Mutations in an antibody Fv against bacterial acylphosphatase

Target, bacterial acylphosphatase: MKRVEATVQGYVQGVSFRYYTQREALRLGLTGWVRNESDGSVSVVAEGPEKNLNRLLDFLRYGPRMAVVKDVSAHWSSATTEFEDFTIRLV

Starting Fv, with heavy chain (HC) and light chain (LC) each numbered sequentially: VH: QVQLQESGPGLVKPSETLSLTCTVSGFSLIGSEWHWVRQAPGKGLEWLGVIVIGRLTKYNTPFTSRLTISVDTSKNQFSLKLSSVTAADTAVYYCARLSDEDPQHWGQGTLVTVSS VL: EIVLTQSPDFQSVTPKEKVTITCRASQSVYFLLHWYQQKPDQSPKLLIKHIDELESGIPSRFSGSGSGTDFTLTINSLEAEDAATYYCQQSFKWPLTFGQGTKLEIK

This is the structural model for those sequences.
């Protein structure tokens, strides 16, 4: 079990990015959250099997068809198991 | 109630430009995806392109050099221009508001024939 | 571009029978796979979005299933009004693409 903290840069807010991220994370059995940041980026924290986390990252690199993803940075660590669901967080 | 209606010439000569307009009533153009889809007689559906005002315009790969989609917000219309047409461009042309989340709306379609 | 391949191209079916139509994507479209019905001389109509979510007003005899690259439309107990051409469509990547269509006819 691993943890990834990702930051998605680009035109990624107001395009259903968080909704599709949540749906894909839940389909992959991942826990964590996704949030809009005040600088226009989207932050994702996800925990689960490394293979499924990589699949989530691949989804984030493309984004919903209305998004323009310019960069996805990722930081990997050991899972904390602190999450029970995958949620959309408000600022 | 939202309605979409295609209009334009039903006959276009080869090498000329096919020009269609979609008139939208009951709904503002801003904030939605406005698409063109065509269907050659007896064939399947072919996506042509999309415009989202102030956001993006995308064209299907075979059409990138010939296709222009534009908007006239004062008339609540969006339009299609397809240059250098051949008989292969004979089809029913649909305008549509497509969405994964909201109800979709389609025009009834208009047949355009490319013939001399 | 993502190619969607439907099977079969054509099927002649007796009323009340179960019908299945498959759609295979050339790469994963995740959950962004939808099904349309088109009757002669009509515009396409969205039946099912996101694999298995029925649109409002669509009879419960229609259902969808699948994941990733392999998807199925099912009609339980076919009715005469279901004679039409059916298309799958993906909305994951530009350009949007449709399957080639499956024509259902009543025997």

All structures and binding effects described here are computed predictions, not measurements.

1. HC Leu56Gln changes a CDR-H2 leucine that rests against target Met66. Predicted affinity is lower, and the starting design remains the baseline. The variant cannot be placed reliably on the target, so its contacts are unknown. A polar amide is probably a poorer partner than leucine for the nonpolar methionine.

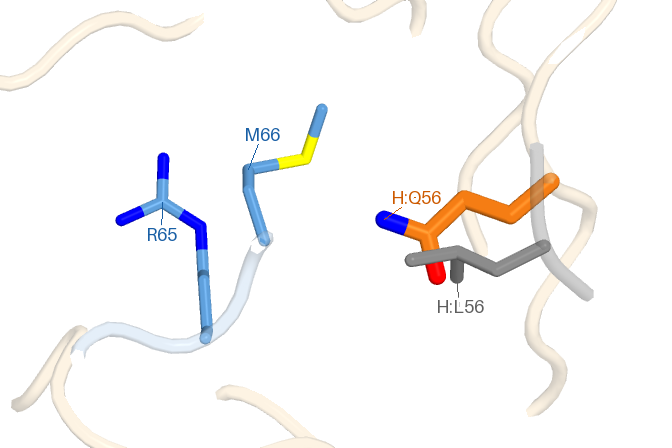
HC Leu56Gln near target Arg65 and Met66, with the old side chain gray, the new one orange and target residues blue. Each close-up shows one of several predicted models, with close polar atoms joined by dashes; the description keeps to bonds found in a majority of the models.

2. LC Lys93Arg alters a CDR-L3 lysine lying against target Tyr62. The modelled interaction gets much stronger, and this variant becomes the baseline. Arginine keeps the tyrosine contact and adds hydrogen bonds to the backbone of target Tyr62 and Gly63. Its broad guanidinium group likely reaches carbonyls that lysine cannot bridge, where the target's helix gives way to a loop.

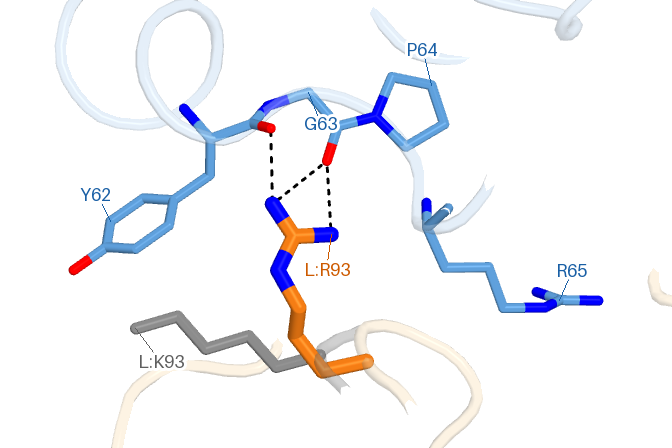
LC Lys93Arg beside target Tyr62, Gly63, Pro64 and Arg65.

3. LC Arg93Ile replaces the arginine that bonds to the backbone of target Tyr62 and Gly63. The mutation is predicted to diminish binding and is not kept. Isoleucine only grazes target Arg65. Its short, nonpolar side chain cannot donate hydrogen bonds, which plausibly accounts for the loss.

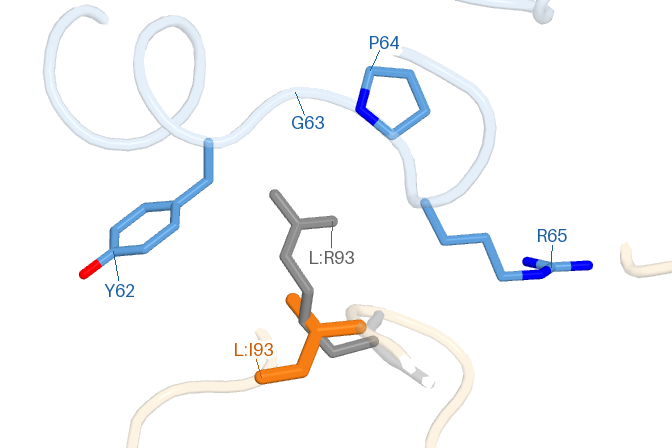
LC Arg93Ile with target residues Tyr62 through Arg65.

4. HC Arg55Met + LC Trp94Tyr changes CDR-H2 and CDR-L3 together. In the baseline, the arginine touches target Met66, while the tryptophan lies against target Arg65 and hydrogen-bonds to its backbone. Predicted affinity is higher, and both mutations enter the baseline. HC Met55 only brushes target Gly14, Val15 and Met66. LC Tyr94 gives up the backbone bond but contacts both target Arg65 and Met66. The smaller ring may fit this loop better, though this variant cannot separate the mutations.

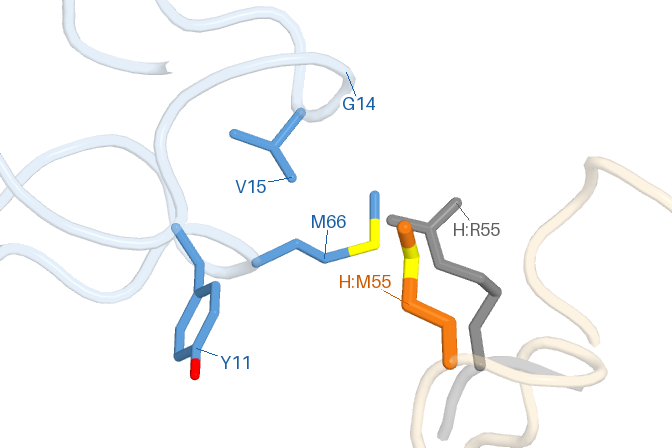
HC Arg55Met near target Tyr11, Gly14, Val15 and Met66.

5. HC Asp100Gln replaces a CDR-H3 aspartate that forms a salt bridge with target Arg65 and both touches and hydrogen-bonds to target Tyr20. The variant is expected to be a weaker binder, so aspartate stays. Glutamine merely skims target Tyr19, Tyr20 and Arg65, and LC Tyr30 loses contact with target Glu24. The site seems to favor a short, negatively charged side chain.

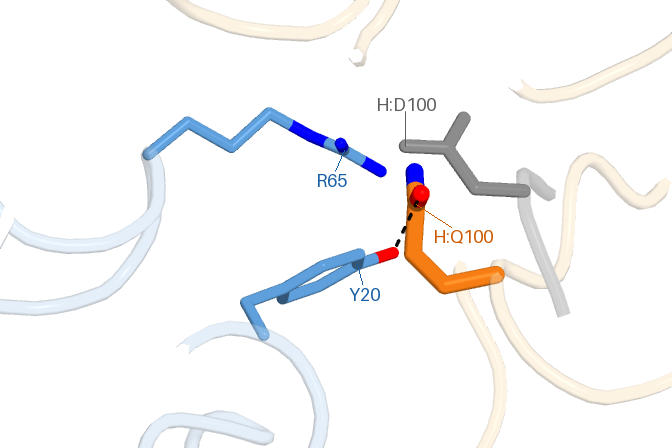
HC Asp100Gln beside target Tyr20 and Arg65.

6. HC Ile30Ser changes a CDR-H1 residue with no persistent target contact. Predicted affinity is about the same, and the baseline keeps isoleucine. Serine makes no lasting contact either, which probably explains why size and polarity matter little here.

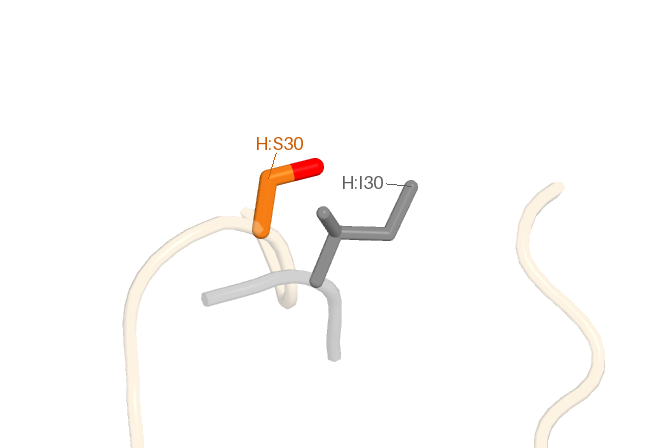
HC Ile30Ser, with no target residue close enough to draw.

7. LC Tyr94Trp restores the original residue in place of the tyrosine touching target Arg65 and Met66. The modelled interaction gets weaker, and tyrosine is retained. Tryptophan regains its bond to the backbone of target Arg65 and still lies against that residue, but misses Met66. With HC Met55 held constant, this shows a predicted benefit from tyrosine itself, whose fit across the loop apparently outweighs the hydrogen bond.

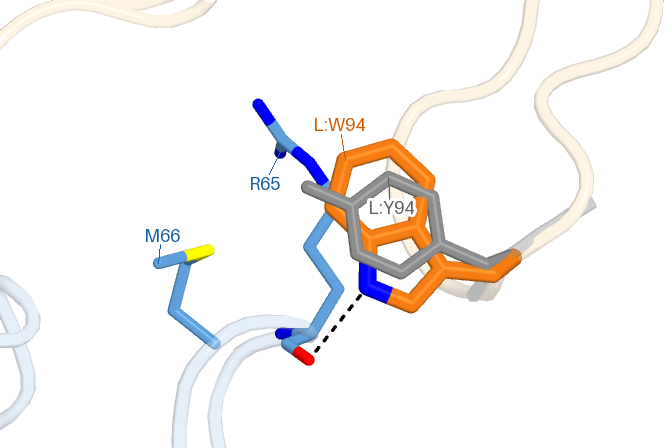
LC Tyr94Trp next to target Arg65 and Met66.

8. HC Glu33Arg + HC Glu101Asp alters a pair of glutamates. The first, in CDR-H1, forms a salt bridge with target Arg65 and touches Met66; the second, in CDR-H3, hydrogen-bonds to target Ser16 and leans on Tyr19. The pair is predicted to be very harmful and is dropped. No dependable binding arrangement emerges. Charge repulsion from target Arg65 is a likely cause, although the shorter reach of aspartate could also contribute.

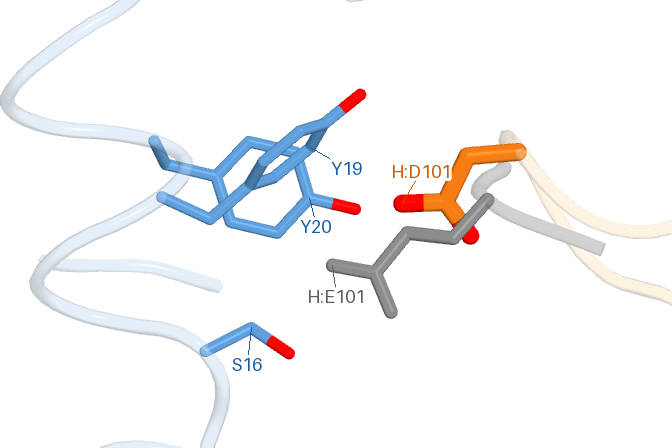
HC Glu101Asp overlaid on the baseline pose, with target Ser16, Tyr19 and Tyr20.

9. LC Arg93Lys returns lysine to the position where arginine touches target Tyr62 and bonds to the backbone there and at Gly63. Predicted affinity is much lower, so arginine stays. The modelled complex is too uncertain to assign contacts. Since both residues are positive, the advantage probably comes from arginine's reach and hydrogen-bonding geometry, as variant 2 suggests.

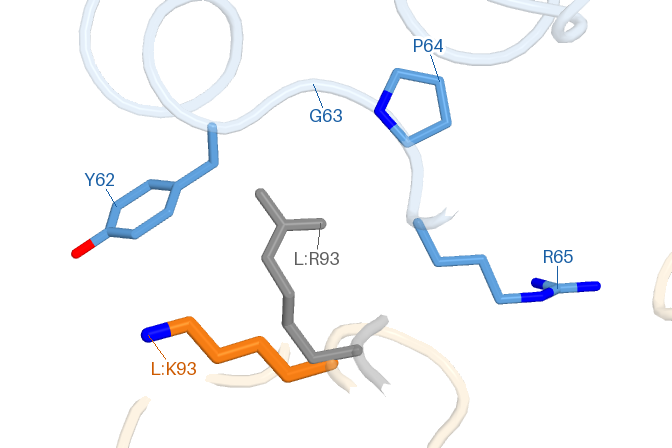
LC Arg93Lys overlaid on the baseline pose, with target Tyr62 through Arg65.

10. HC Asp100Tyr + HC Glu101Met removes neighboring CDR-H3 acids, the first engaging target Tyr20 and Arg65, the second target Ser16 and Tyr19. This is predicted to diminish binding greatly, and neither mutation is kept. HC Tyr100 only grazes target Arg65, while HC Met101 preserves contact with target Tyr19. LC Phe92 gains a backbone hydrogen bond with target Arg65. That gain apparently cannot offset the acids' lost salt bridge and hydrogen bonds, though each mutation's share is unresolved.

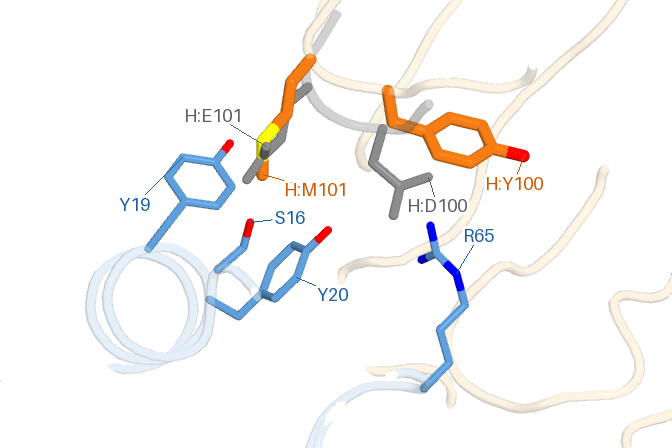
HC Asp100Tyr + HC Glu101Met with target Ser16, Tyr19, Tyr20 and Arg65.

11. HC Glu33Arg, now alone, reverses the charge of the residue that pairs with target Arg65 and touches Met66. The modelled interaction gets much weaker, leaving the baseline unchanged. Again the Fv has no reliable placement, plausibly because an attractive charge pair becomes a repulsive one. This mutation suffices to explain variant 8, so the effect of HC Glu101Asp remains unknown.

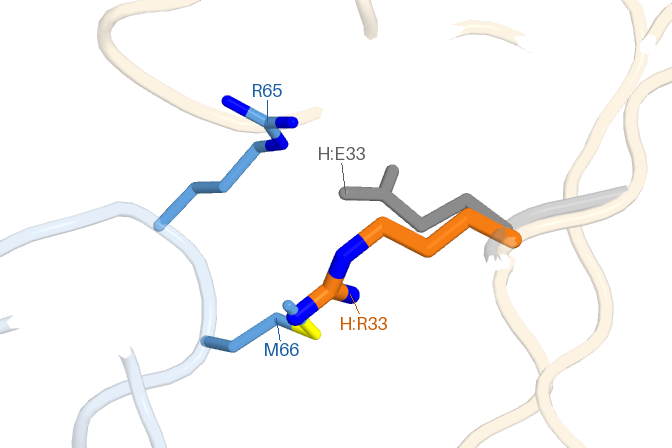
HC Glu33Arg overlaid on the baseline pose, near target Arg65 and Met66.

12. LC Arg93Ile recurs, this time on the baseline carrying HC Met55 and LC Tyr94, where arginine still engages target Tyr62 and Gly63. The variant is expected to be a much weaker binder and is set aside. Isoleucine again makes only a glancing contact with target Arg65. The arginine's bonds to the target backbone seem important in both backgrounds.

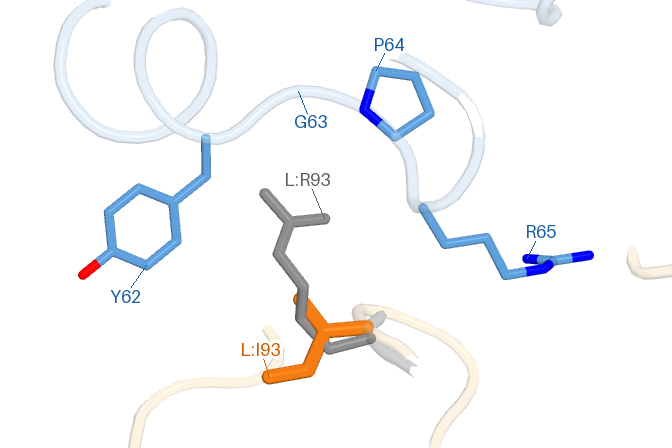
LC Arg93Ile beside target Tyr62, Gly63, Pro64 and Arg65.

13. LC Tyr94Asn puts a small amide in place of the ring against target Arg65 and Met66. Predicted affinity is far lower, and tyrosine stays. Asparagine touches target Arg65 but not Met66. LC Leu96 now also meets target Arg65, while HC Asp100 loses its salt bridge to it. The tyrosine ring may therefore both cover the methionine and hold the arginine in position for the heavy chain.

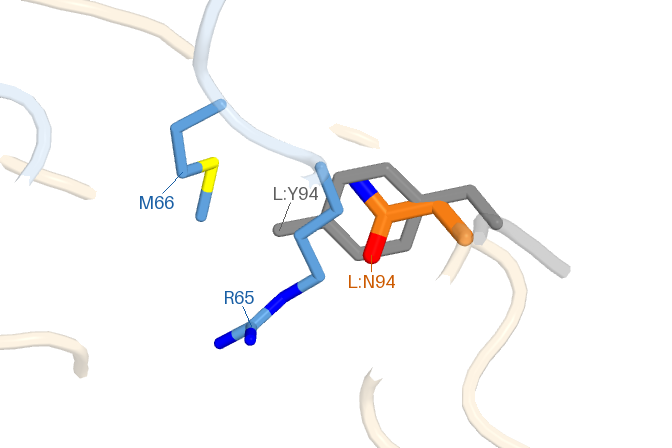
LC Tyr94Asn with target Arg65 and Met66.

14. LC Phe31Val shrinks a CDR-L1 residue that contacts target Tyr20, Arg23, Glu24, Arg27 and Phe59. The mutation is predicted to be very harmful and is discarded. Valine reaches only target Tyr19 and Arg23, and the Fv shifts. HC Asp100 trades its hydrogen bond to target Tyr20 for one to Ser16, HC Glu101 loses its bond to target Ser16 and meets Gly14, and LC Tyr30 leaves target Glu24. The large ring probably sets how the Fv sits on this helical surface.

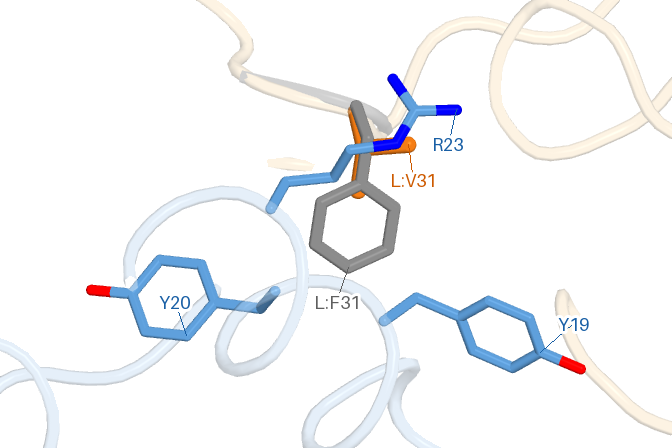
LC Phe31Val with target Tyr19, Tyr20 and Arg23, the old binder overlaid on the new pose.

15. LC Ile51Phe + LC Tyr94Phe changes a CDR-L2 isoleucine touching target Arg27 and the tyrosine touching target Arg65 and Met66. The modelled interaction gets weaker, and the baseline stands. Each phenylalanine keeps its predecessor's partners. HC Val52 gains contact with target Met66, while LC Phe31 loses target Arg27. Crowding near that arginine or the missing hydroxyl could be responsible, but the contacts do not settle it.

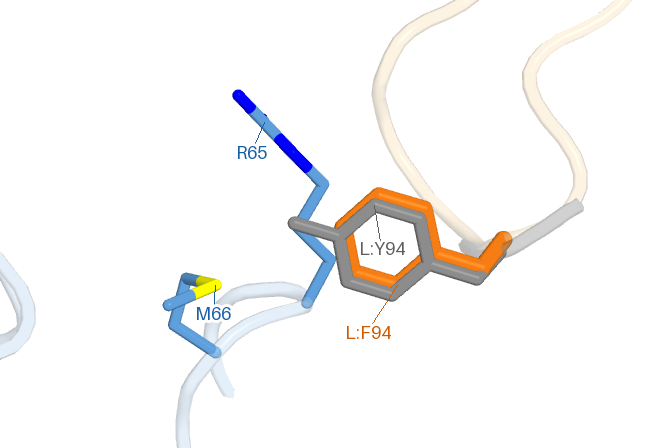
LC Tyr94Phe beside target Arg65 and Met66.

16. LC Tyr30Arg replaces a CDR-L1 ring lying against target Glu24 and Phe59. The variant is expected to be a far weaker binder, so tyrosine remains. No trustworthy bound arrangement is found. Although arginine could in principle pair with the glutamate, aromatic contact with target Phe59 may matter more, and nearby target arginines may disfavor added positive charge.

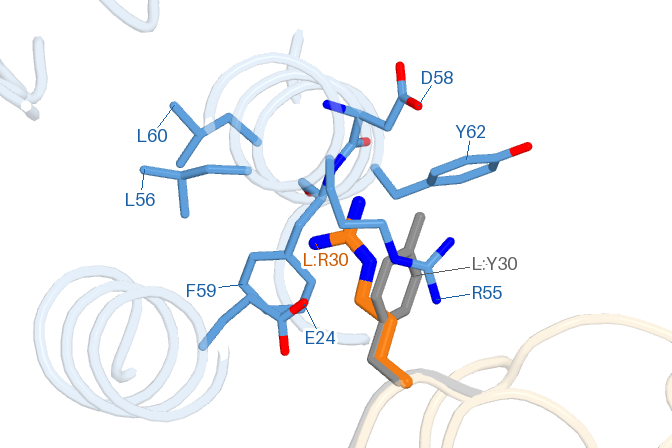
LC Tyr30Arg overlaid on the baseline pose, with target residues including Glu24, Asp58, Phe59 and Tyr62.

17. LC Phe92Ile replaces a CDR-L3 ring lying against target Phe59 and Tyr62. The mutation is predicted to boost binding and joins the baseline. Isoleucine gives up target Phe59 but keeps Tyr62, and its backbone hydrogen-bonds to that of target Arg65. LC Gln27 gains a hydrogen bond to target Tyr62, and LC Tyr30 exchanges target Glu24 for Tyr62. LC His50 gains a backbone hydrogen bond to target Arg27 while losing its packing against Arg23. The smaller side chain may let the light chain settle into better hydrogen-bonding positions.

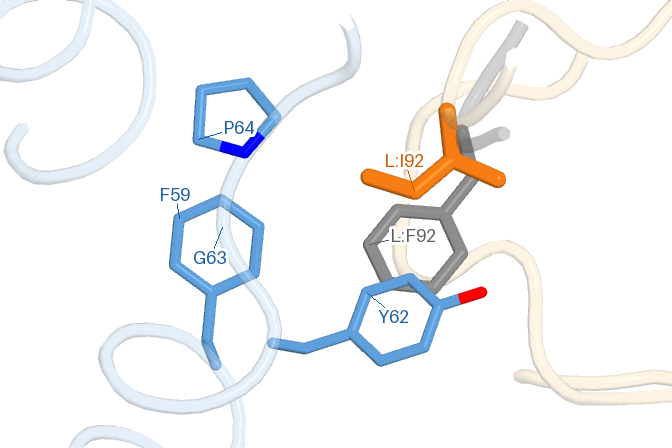
LC Phe92Ile with target Phe59, Tyr62, Gly63 and Pro64.

18. HC Glu33Tyr substitutes a neutral ring for the acid that pairs with target Arg65 and touches Met66. Predicted affinity is much lower, and glutamate is kept. The variant's placement is too uncertain to read contacts. Together with variant 11, this suggests that the salt bridge itself matters, although both replacements are also bulkier than glutamate.

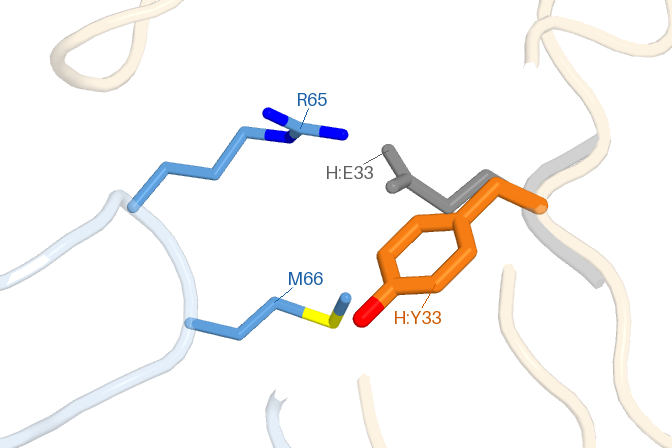
HC Glu33Tyr overlaid on the baseline pose, near target Arg65 and Met66.

The best design overall is variant 17, carrying HC Arg55Met + LC Phe92Ile + LC Lys93Arg + LC Trp94Tyr. Its predicted affinity is far higher than that of the starting Fv, and its interface is modelled with confidence.

Final sequence: VH: QVQLQESGPGLVKPSETLSLTCTVSGFSLIGSEWHWVRQAPGKGLEWLGVIVIGMLTKYNTPFTSRLTISVDTSKNQFSLKLSSVTAADTAVYYCARLSDEDPQHWGQGTLVTVSS VL: EIVLTQSPDFQSVTPKEKVTITCRASQSVYFLLHWYQQKPDQSPKLLIKHIDELESGIPSRFSGSGSGTDFTLTINSLEAEDAATYYCQQSIRYPLTFGQGTKLEIK

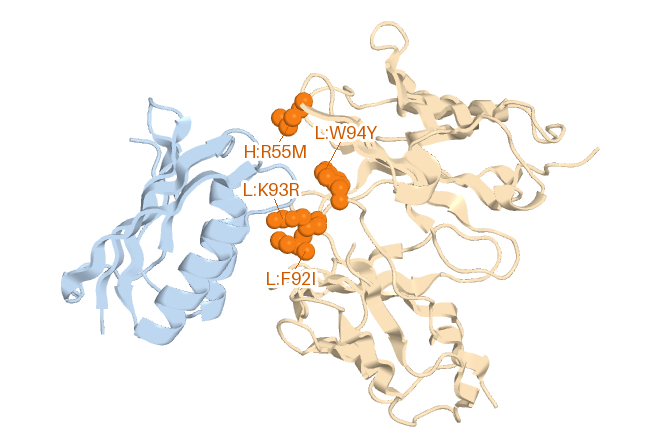
The whole final complex, with the target pale blue, the binder pale orange and side chains that differ from the start as orange spheres.

The predictions favor a binder that surrounds the target segment from Tyr62 to Met66, especially Arg65. HC Glu33 and HC Asp100 supply acids for that arginine, while LC Ser91 and LC Ile92 add backbone hydrogen bonds. LC position 93 favors arginine, which bonds to the target backbone, over lysine or isoleucine. LC position 94 favors tyrosine over the larger tryptophan or smaller asparagine, and LC position 92 favors isoleucine over phenylalanine. Nonpolar HC Leu56 suits target Met66.

On the target's helices, the predictions favor aromatic rings at LC positions 30 and 31. The final model also pairs LC Asp52 with target Arg27 and LC Glu53 with target Arg23, though no variant tests these acids. The separate contributions of HC Met55, HC Glu101 and LC Ile51 remain unresolved, and serine at HC position 30 is predicted to be harmless.

The changes to avoid, by these predictions, are removing or reversing the negative charges around target Arg65, trading the CDR-L1 rings for small or positive side chains, and treating lysine as a substitute for LC Arg93.